Q: What are the two sequences?

A: The target is an SRPBCC family protein, possibly a single domain of it: MEFYRIVNLKSSEQDLQHELTLSNLEEFCTEIFNLNTPTETDVQIGGIWGEFTLRRNEIKGGIRFALVECPNALCWTITTGYPPNPDSIIIHLTINRKEKDEVFIEEINEFLDDIEVNLKKFLQQN

The starting design is an 80-residue helical minibinder: NNEKEFKDKLVLLYAILFDAEQEEDPEEIQNYLDDFEEIALEVAKKFGNEEIKEFPEMLKKADKESIEKVMKKIVEIVNQ

This is the structural model for those sequences.
């Protein structure tokens, strides 16, 4: 299942990779919080779905975040600078679940709404 | 508006392939392409686009060359 938000804010791959770190996580994603000191690639997090290892890796266009132990393989990317919409930021969340649980779908949309709002605020301040 | 919804779906389809192209794990690549197929068939049906309907077959090999080929076709459709 795929979910997305389009953020009308011009950025670059370099800016996303520089600003969107595990140390800055709570600035742009306020529904999760760090449980330990992050490395560049890993942090323990808590949130609405419980506790996970959050993995961060750089990708073309920006950053990928993944919940390592998640049975739904939940991950999201924050990317920009590619066609057909190169001047916007794309937030793209993926789960490997085939059937819809309405409560889980609502939680995913709440999570994405939080990122959309706070990512825009965070990047405009920097 | 119907045209805006169509173009937004094309942006999503492109973004899935953009992420799939960068993935190294074959299982994760296949998860992206399975989700692409589901959305592409839905979009093709809703908007009556036969070209999009064929994209899943074009991606059968799940290789970088096939992914890039479909990505280029999506851009062409958006620019029509």
């Amino acid at each position: 299942m795929e979910f997305y938000r389009i953020v009308n804010l011009k950025s670059s791959e370099q800016d996303l990779q520089h600003e969107l770190t595990l140390s800055n996580l709570e600035e742009f994603c306020t529904e999760i919080f760090n449980l330990n000191t992050p490395t560049e690639t890993d942090v323990q997090i808590g949130g609405i779905w419980g506790e996970f290892t959050l993995r961060r890796n750089e990708i073309k266009g920006g950053i990928r975040f993944a919940l390592v132990e998640c049975p739904n393989a939940l991950c999201w990317t924050i990317t920009t600078g590619y066609p057909p919409n190169p001047d916007s930021i794309i937030i793209h969340l993926t789960i490997n679940r085939k059937e819809k649980d309405e409560v889980f779908i609502e939680e995913i949309n709440e999570f994405l709404d939080d990122i959309e709002v706070n990512l825009k605020k965070f990047l405009q301040q920097n | 508006n119907n045209e805006k919804e169509f173009k937004d779906k094309l942006v999503l389809l492109y973004a899935i392939l953009f992420d799939a192209e960068q993935e190294e794990d074959p299982e994760e690549i296949q998860n992206y392409l399975d989700d692409f197929e589901e959305i592409a068939l839905e979009v093709a049906k809703k908007f009556g686009n036969e070209e999009i309907k064929e994209f899943p077959e074009m991606l059968k090999k799940a290789d970088k060359e096939s992914i890039e080929k479909v990505m280029k076709k999506i851009v062409e459709i958006v620019n029509q």

Q: Where does the binder sit?

A: It lies across strands bearing target residues E2, Y4, I6, T77, I90, H92 and T94, and meets loops bearing K60 and Y82 through N85. Binder helix 1 supplies most of the contacts, with others from helices 2 and 4. All structures here, and all gains, losses and ties, are computed estimates rather than measurements. Each mutant is compared with the reference, the best design up to that point.

Q: In helix 1, binder Y14 rests against target Y82, P83 and P84, while binder D19 hydrogen-bonds to target T77 and H92. What do Y14H and D19N do together?

A: The pair is expected to help, and this mutant becomes the reference. H14 stays against Y82 and P84 and adds a hydrogen bond to the backbone of P83. N19 keeps the bond to H92, and binder V11 gains contact with target I6. The new backbone bond may matter, as may removing a charge from the interface, but this mutant cannot separate them.

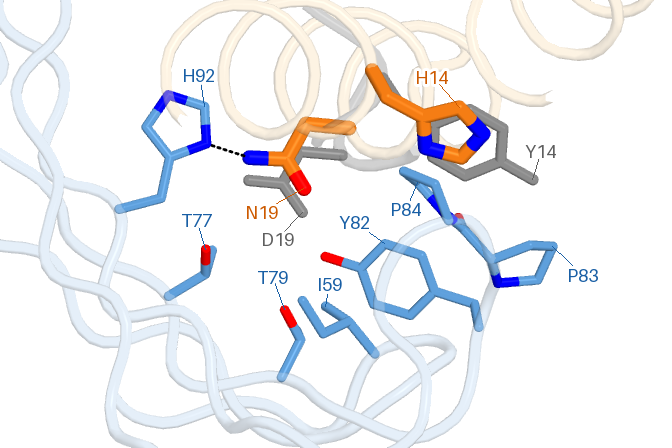
Y14H and D19N are shown near target T77, Y82, P83, P84 and H92, with old side chains gray, new ones orange and target residues blue. Here and below, any dashes link polar atoms that lie close in one sampled model; the text counts only contacts that most of the models share.

Q: What about H14Y with A62G? That replaces the histidine bonded to target P83 and a binder loop alanine with no lasting target contact.

A: This mutant is predicted to bind more weakly. Y14 touches target Y82, P83 and P84 but lacks the backbone bond, and G62 stays clear of the target. The missing bond is a plausible cause, though glycine could also loosen the binder's loop.

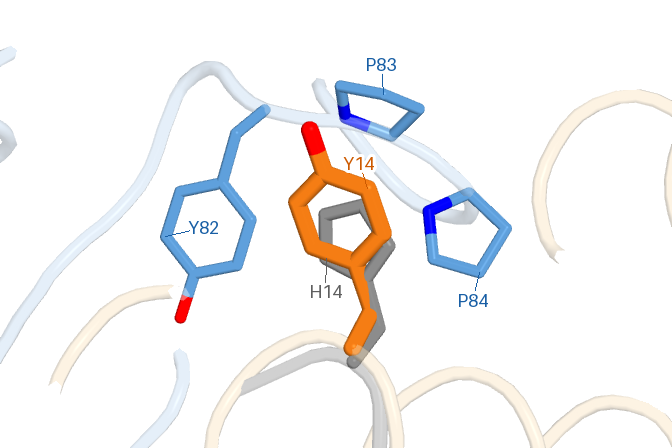
H14Y is shown beside target Y82, P83 and P84.

Q: Binder V11, in helix 1, nestles against target I6, N85 and I90. How does V11T fare?

A: It is computed to be strongly unfavorable, and the mutant cannot be placed reliably on the target. Threonine has nearly the shape of valine but swaps a methyl for a hydroxyl, which probably suits the two neighboring isoleucines poorly.

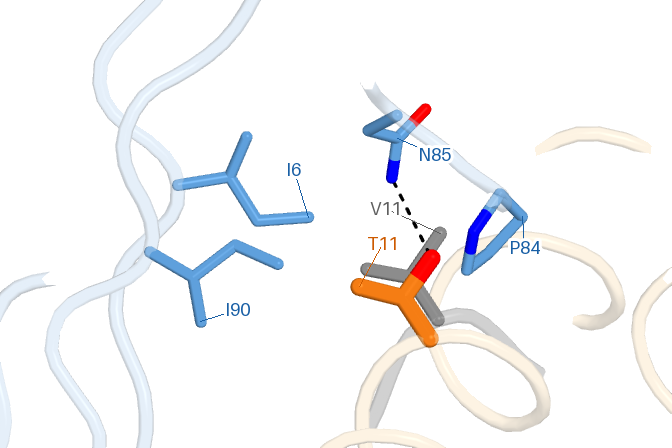
V11T is shown with target I6, P84, N85 and I90.

Q: Binder M58, in helix 3, has no persistent contact with the target. What happens with M58E?

A: Predicted binding is much weaker. E58 makes no lasting contact either, so the interface offers no explanation. A charge in place of methionine might disturb the binder's own packing.

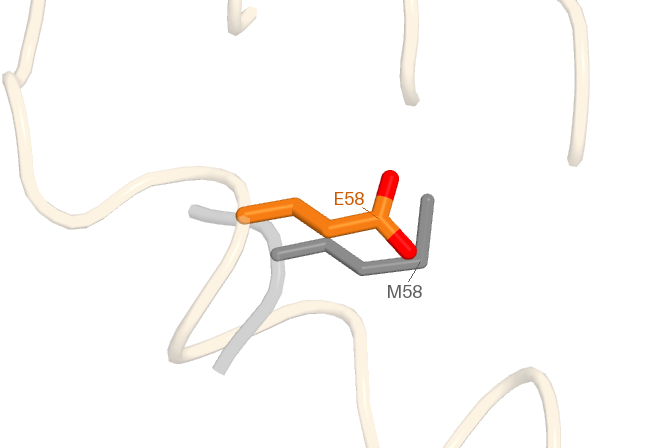
M58E is shown, with no target residue close enough to draw.

Q: And I39A, where the helix 2 isoleucine leans on target E2?

A: That is expected to hurt a great deal. Alanine no longer holds contact with the target. The larger side chain probably covers the nonpolar stem of E2, and may also brace the binder's helices.

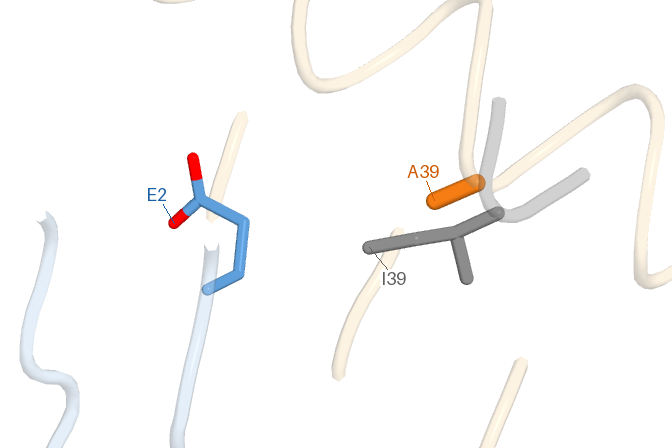
I39A is shown next to target E2.

Q: Binder F18, in helix 1, touches target K60 and Y82, and the binder's loop residue E23 forms a salt bridge with target R64. What comes of F18L with E23V?

A: The combination is computed to be unfavorable. L18 keeps Y82 but loses K60, and V23 only grazes R64. Binder Q22 also loses its hydrogen bond to the K60 backbone, although H14 gains contact with target P83. Either the smaller side chain or the lost salt bridge could be responsible.

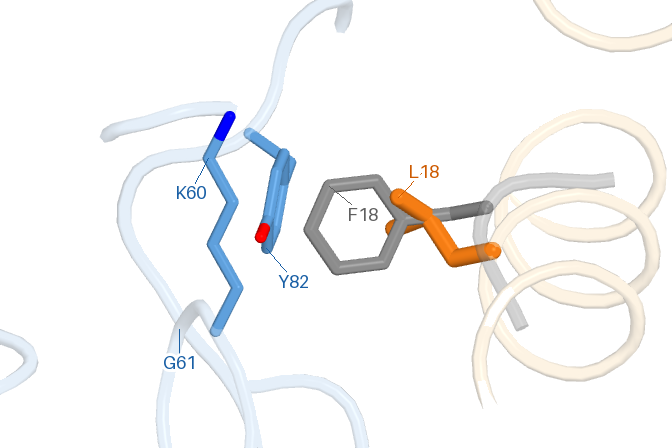
F18L is shown with target K60, G61 and Y82.

Q: Binder I16, in helix 1, sits against target E2 and H92. Binder D35, in helix 2, bonds to the backbone of target M1 and pairs with K98, but lies against the like-charged E2. How about I16V with D35A?

A: This mutant is predicted to bind far more weakly, with no dependable arrangement on the target. Alanine removes the charge conflict but cannot make the polar links of aspartate, and valine offers less nonpolar surface. Their separate shares are unknown.

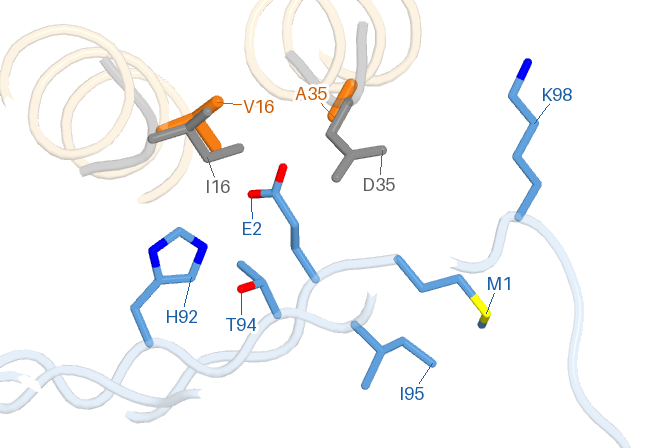
I16V and D35A are shown near target M1, E2, H92, T94 and K98.

Q: Binder L12, in helix 1, contacts target Y4. What does L12F do?

A: Tighter binding is predicted, and the mutation joins the reference. F12 spreads over target E2, F3 and Y4, while binder H14 loses contact with target Y82. A broad, flat ring likely covers this strand better than leucine does.

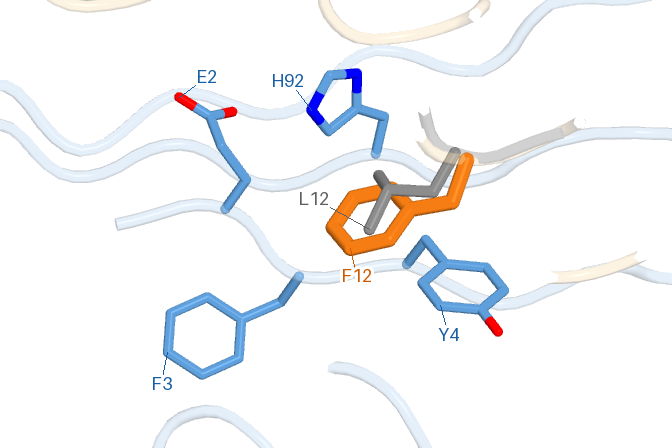
L12F is shown with target E2, F3, Y4 and H92.

Q: In helix 2, binder Y32 lies against target E2 and T94. What is the forecast for Y32I?

A: It is expected to hurt badly. I32 has no sustained contact with the target, which suggests that a short, branched side chain cannot span the gap that the aromatic ring bridges.

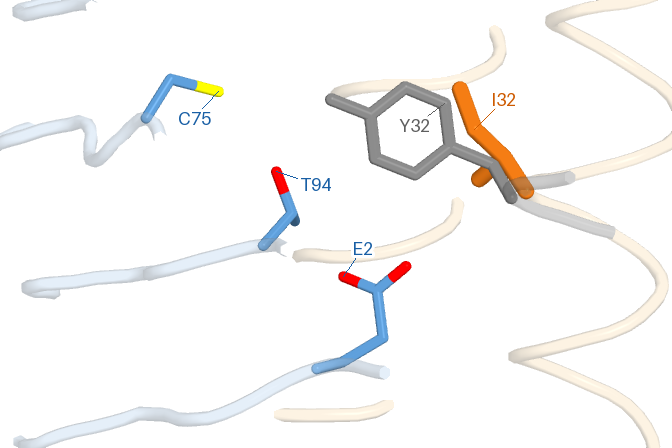
Y32I is shown near target E2, C75 and T94.

Q: What about I16L alone, at the binder position touching target E2 and H92?

A: The change is computed to be highly unfavorable, and the model settles on no trustworthy complex. Leucine matches isoleucine in size and greasiness but branches farther from the backbone, so exact shape appears to matter. That would also fit the earlier mutant containing valine here.

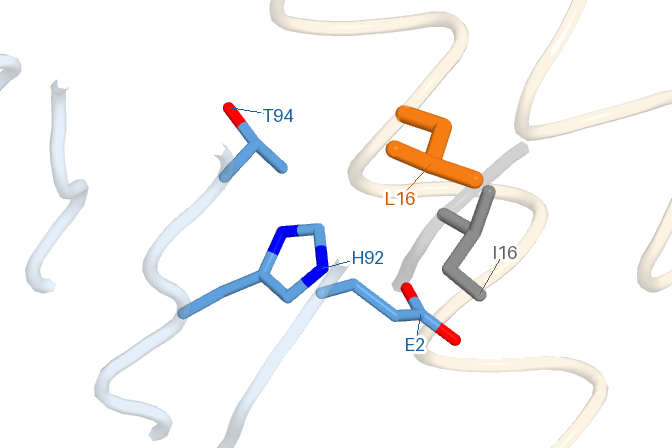
I16L is shown with target E2, H92 and T94.

Q: Binder Q22, in helix 1, touches target K60 and hydrogen-bonds to its backbone. Binder V78, in helix 4, meets target P84. What follows from Q22E with V78A?

A: Much weaker binding is predicted, and the binder's placement becomes uncertain. Glutamate might seem a natural partner for lysine, but it cannot donate a hydrogen bond as glutamine can. Alanine also offers the proline less surface, so either mutation could be the cause.

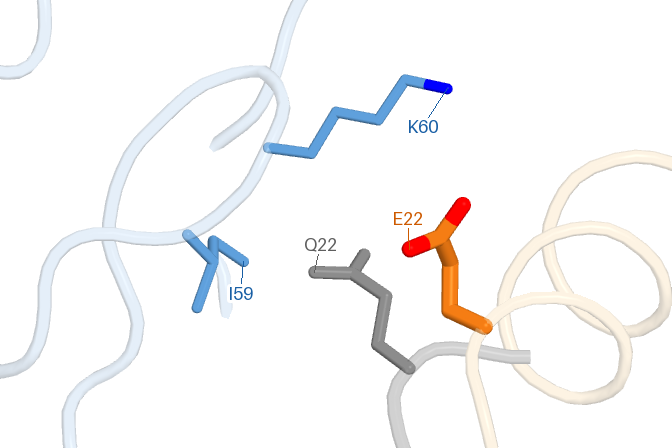
Q22E is shown beside target I59 and K60.

Q: In helix 1, F18 contacts target K60 and Y82, and E21 just brushes K60. How do F18V and E21Q fare together?

A: They are expected to hurt severely. V18 retains only Y82, and Q21 has no lasting contact, though binder V11 picks up target P84 and H14 picks up P83. Both smaller replacements for F18 lose K60, hinting that the ring's reach matters, but each comes with the removal of a glutamate.

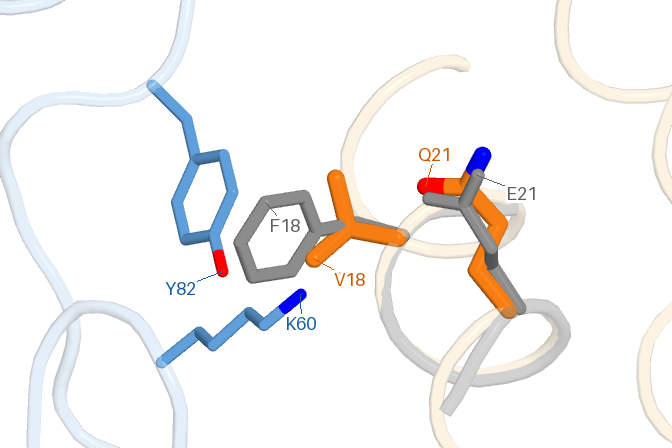
F18V and E21Q are shown with target K60 and Y82.

Q: Binder D8, early in helix 1, touches target I6. What about D8Y?

A: This mutant is predicted to bind much more weakly. Y8 still touches I6, and binder N19 gains packing against target H92, so the contacts do not account for the drop.

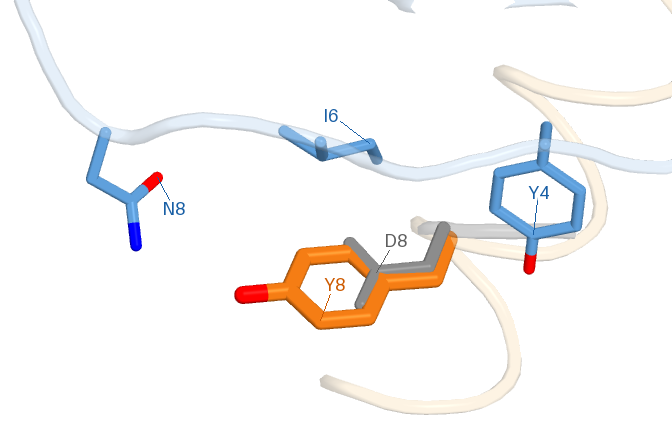
D8Y is shown near target Y4, I6 and N8.

Q: What does Q22K do, replacing the glutamine bonded to the backbone of target K60?

A: It is computed to be very unfavorable, and no reliable binding position emerges. Lysine would bring a positive charge next to K60. Since the mutant with glutamate here also fares poorly, the neutral amide's fit to the backbone may count for more than either charge.

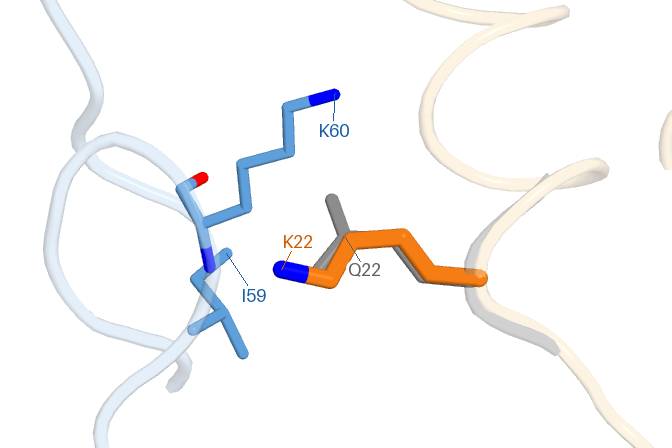
Q22K is shown by target I59 and K60, with the mutant laid onto the earlier design's pose.

Q: How does V11T behave now that the reference contains F12? The valine still contacts target I6, N85 and I90.

A: Again it is expected to hurt greatly. This time a complex is modelled, in which T11 keeps those neighbors, reaches P84 and hydrogen-bonds to N85, while binder V75 loses target P84. The new bond apparently does not repay the cost of putting a hydroxyl against nonpolar side chains.

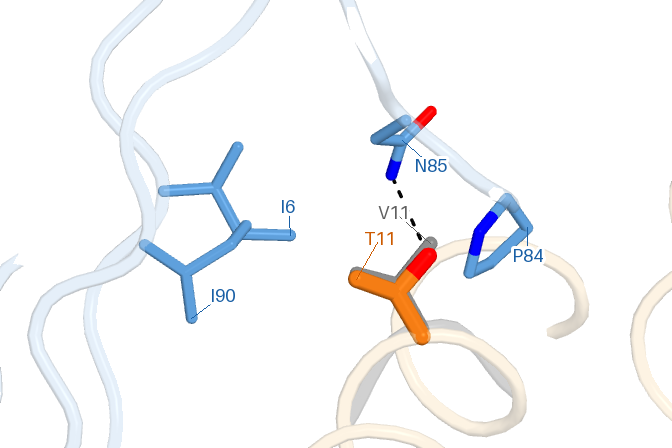
V11T is shown among target I6, P84, N85 and I90.

Q: Binder A15, in helix 1, makes only glancing contact with target I90 and H92. What happens with A15E?

A: Predicted binding falls sharply. E15 hydrogen-bonds to target Y82 and H92 and presses against I90 and H92. Those contacts look attractive, but burying a carboxylate strips away its water, and that cost, perhaps with crowding, likely outweighs them.

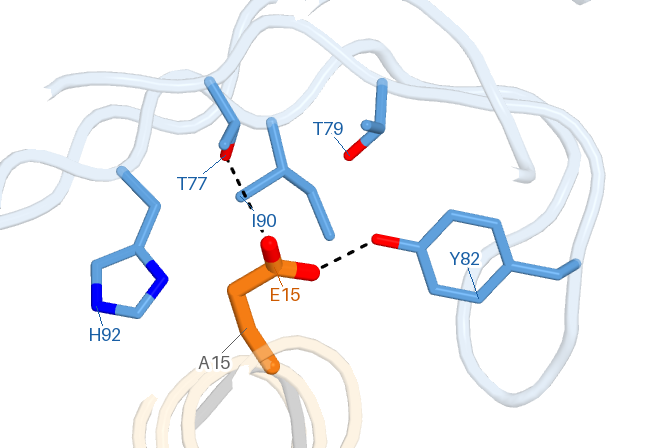
A15E is shown with target T77, Y82, I90 and H92.

Q: Binder N19 hydrogen-bonds to target H92, and binder D34, in helix 2, lightly touches target K98. What about N19Q with D34W?

A: The pair is computed to be roughly neutral, and the reference stays as it is. Q19 trades the H92 bond for contact with target T77, while W34 makes no lasting contact. Both positions may be tolerant, or the effects may cancel.

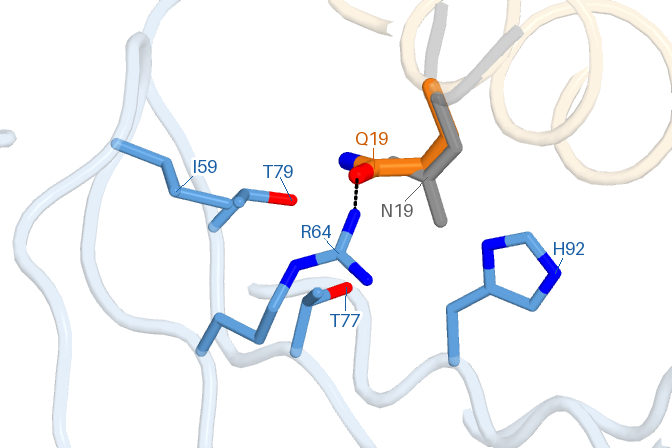
N19Q is shown near target R64, T77, T79 and H92.

Q: Binder E28, in helix 2, only skims target N96. What does E28L do?

A: It is expected to help, and it is carried into the reference. L28 has no sustained target contact, but binder H14 regains target Y82 and N19 gains a hydrogen bond to T77. The benefit seems indirect, perhaps from a steadier helix or reduced negative charge, and the contacts do not settle which.

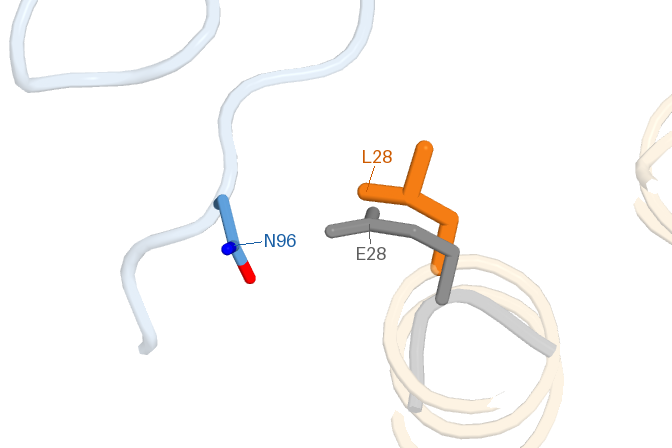
E28L is shown near target N96.

Q: And H14Y by itself? The histidine touches target Y82 and P84 and bonds to the backbone of P83.

A: The mutant is predicted to bind far more weakly. Y14 contacts Y82, P83 and P84 without the backbone bond. Binder V11 gains target P84, but V75 loses it, and binder D35 loses its salt bridge to K98. This isolates position 14: histidine is favored, probably because its compact ring can donate a hydrogen bond to the loop.

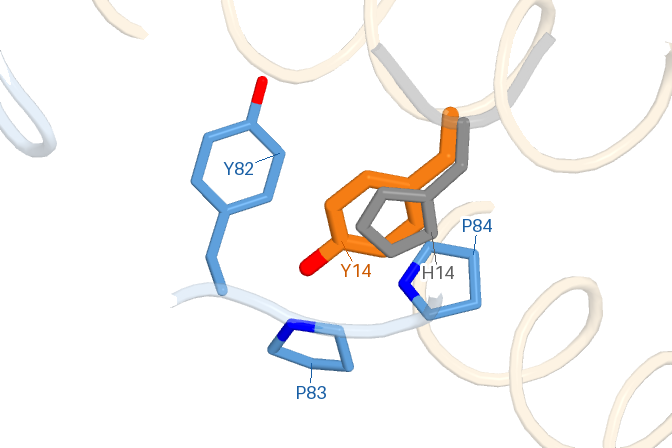
H14Y is shown against target Y82, P83 and P84.

Q: Which design comes out best overall?

A: The one carrying L12F, Y14H, D19N and E28L. It is predicted to bind much more tightly than the start, and its interface is modelled with confidence.

Its sequence is: NNEKEFKDKLVFLHAILFNAEQEEDPELIQNYLDDFEEIALEVAKKFGNEEIKEFPEMLKKADKESIEKVMKKIVEIVNQ

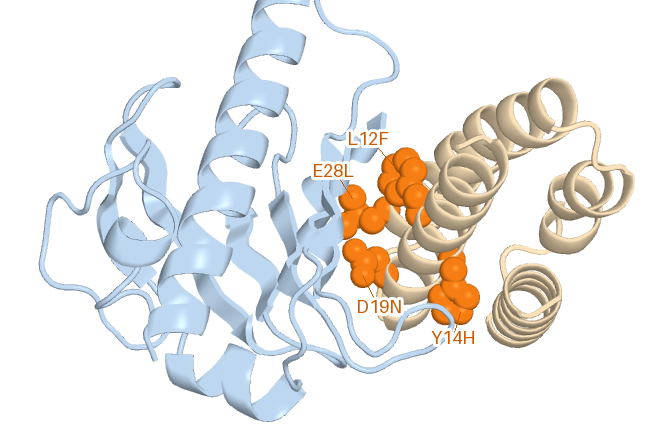
The whole final complex is shown with the target pale blue, the binder pale orange and the side chains that differ from the start as orange spheres.

Q: What does this target want from a binder?

A: The predictions favor closely fitted nonpolar side chains over the target's strands: valine at binder position 11 against I6, phenylalanine at 12 over E2 through Y4, and isoleucine at 16 against E2 and H92. From helix 2, they favor the reach of Y32 and I39 toward target E2, and leucine over glutamate at the peripheral position 28.

At the target's loops, they favor side chains that hydrogen-bond to the backbone, with binder H14 at P83 and binder Q22 at K60. The evidence is less direct for keeping binder F18 between target K60 and Y82, an amide at 19 near T77 and H92, D35 by M1 and K98, and V78 against P84.

They disfavor a hydroxyl at binder position 11, glutamate at 15, a charge at 22, tyrosine at 8 or 14, and smaller side chains at 32 or 39. Even swapping I16 for leucine, or the noncontacting M58 for glutamate, carries a large predicted cost. An added hydrogen bond appears worthwhile here only when the polar group making it also suits its surroundings.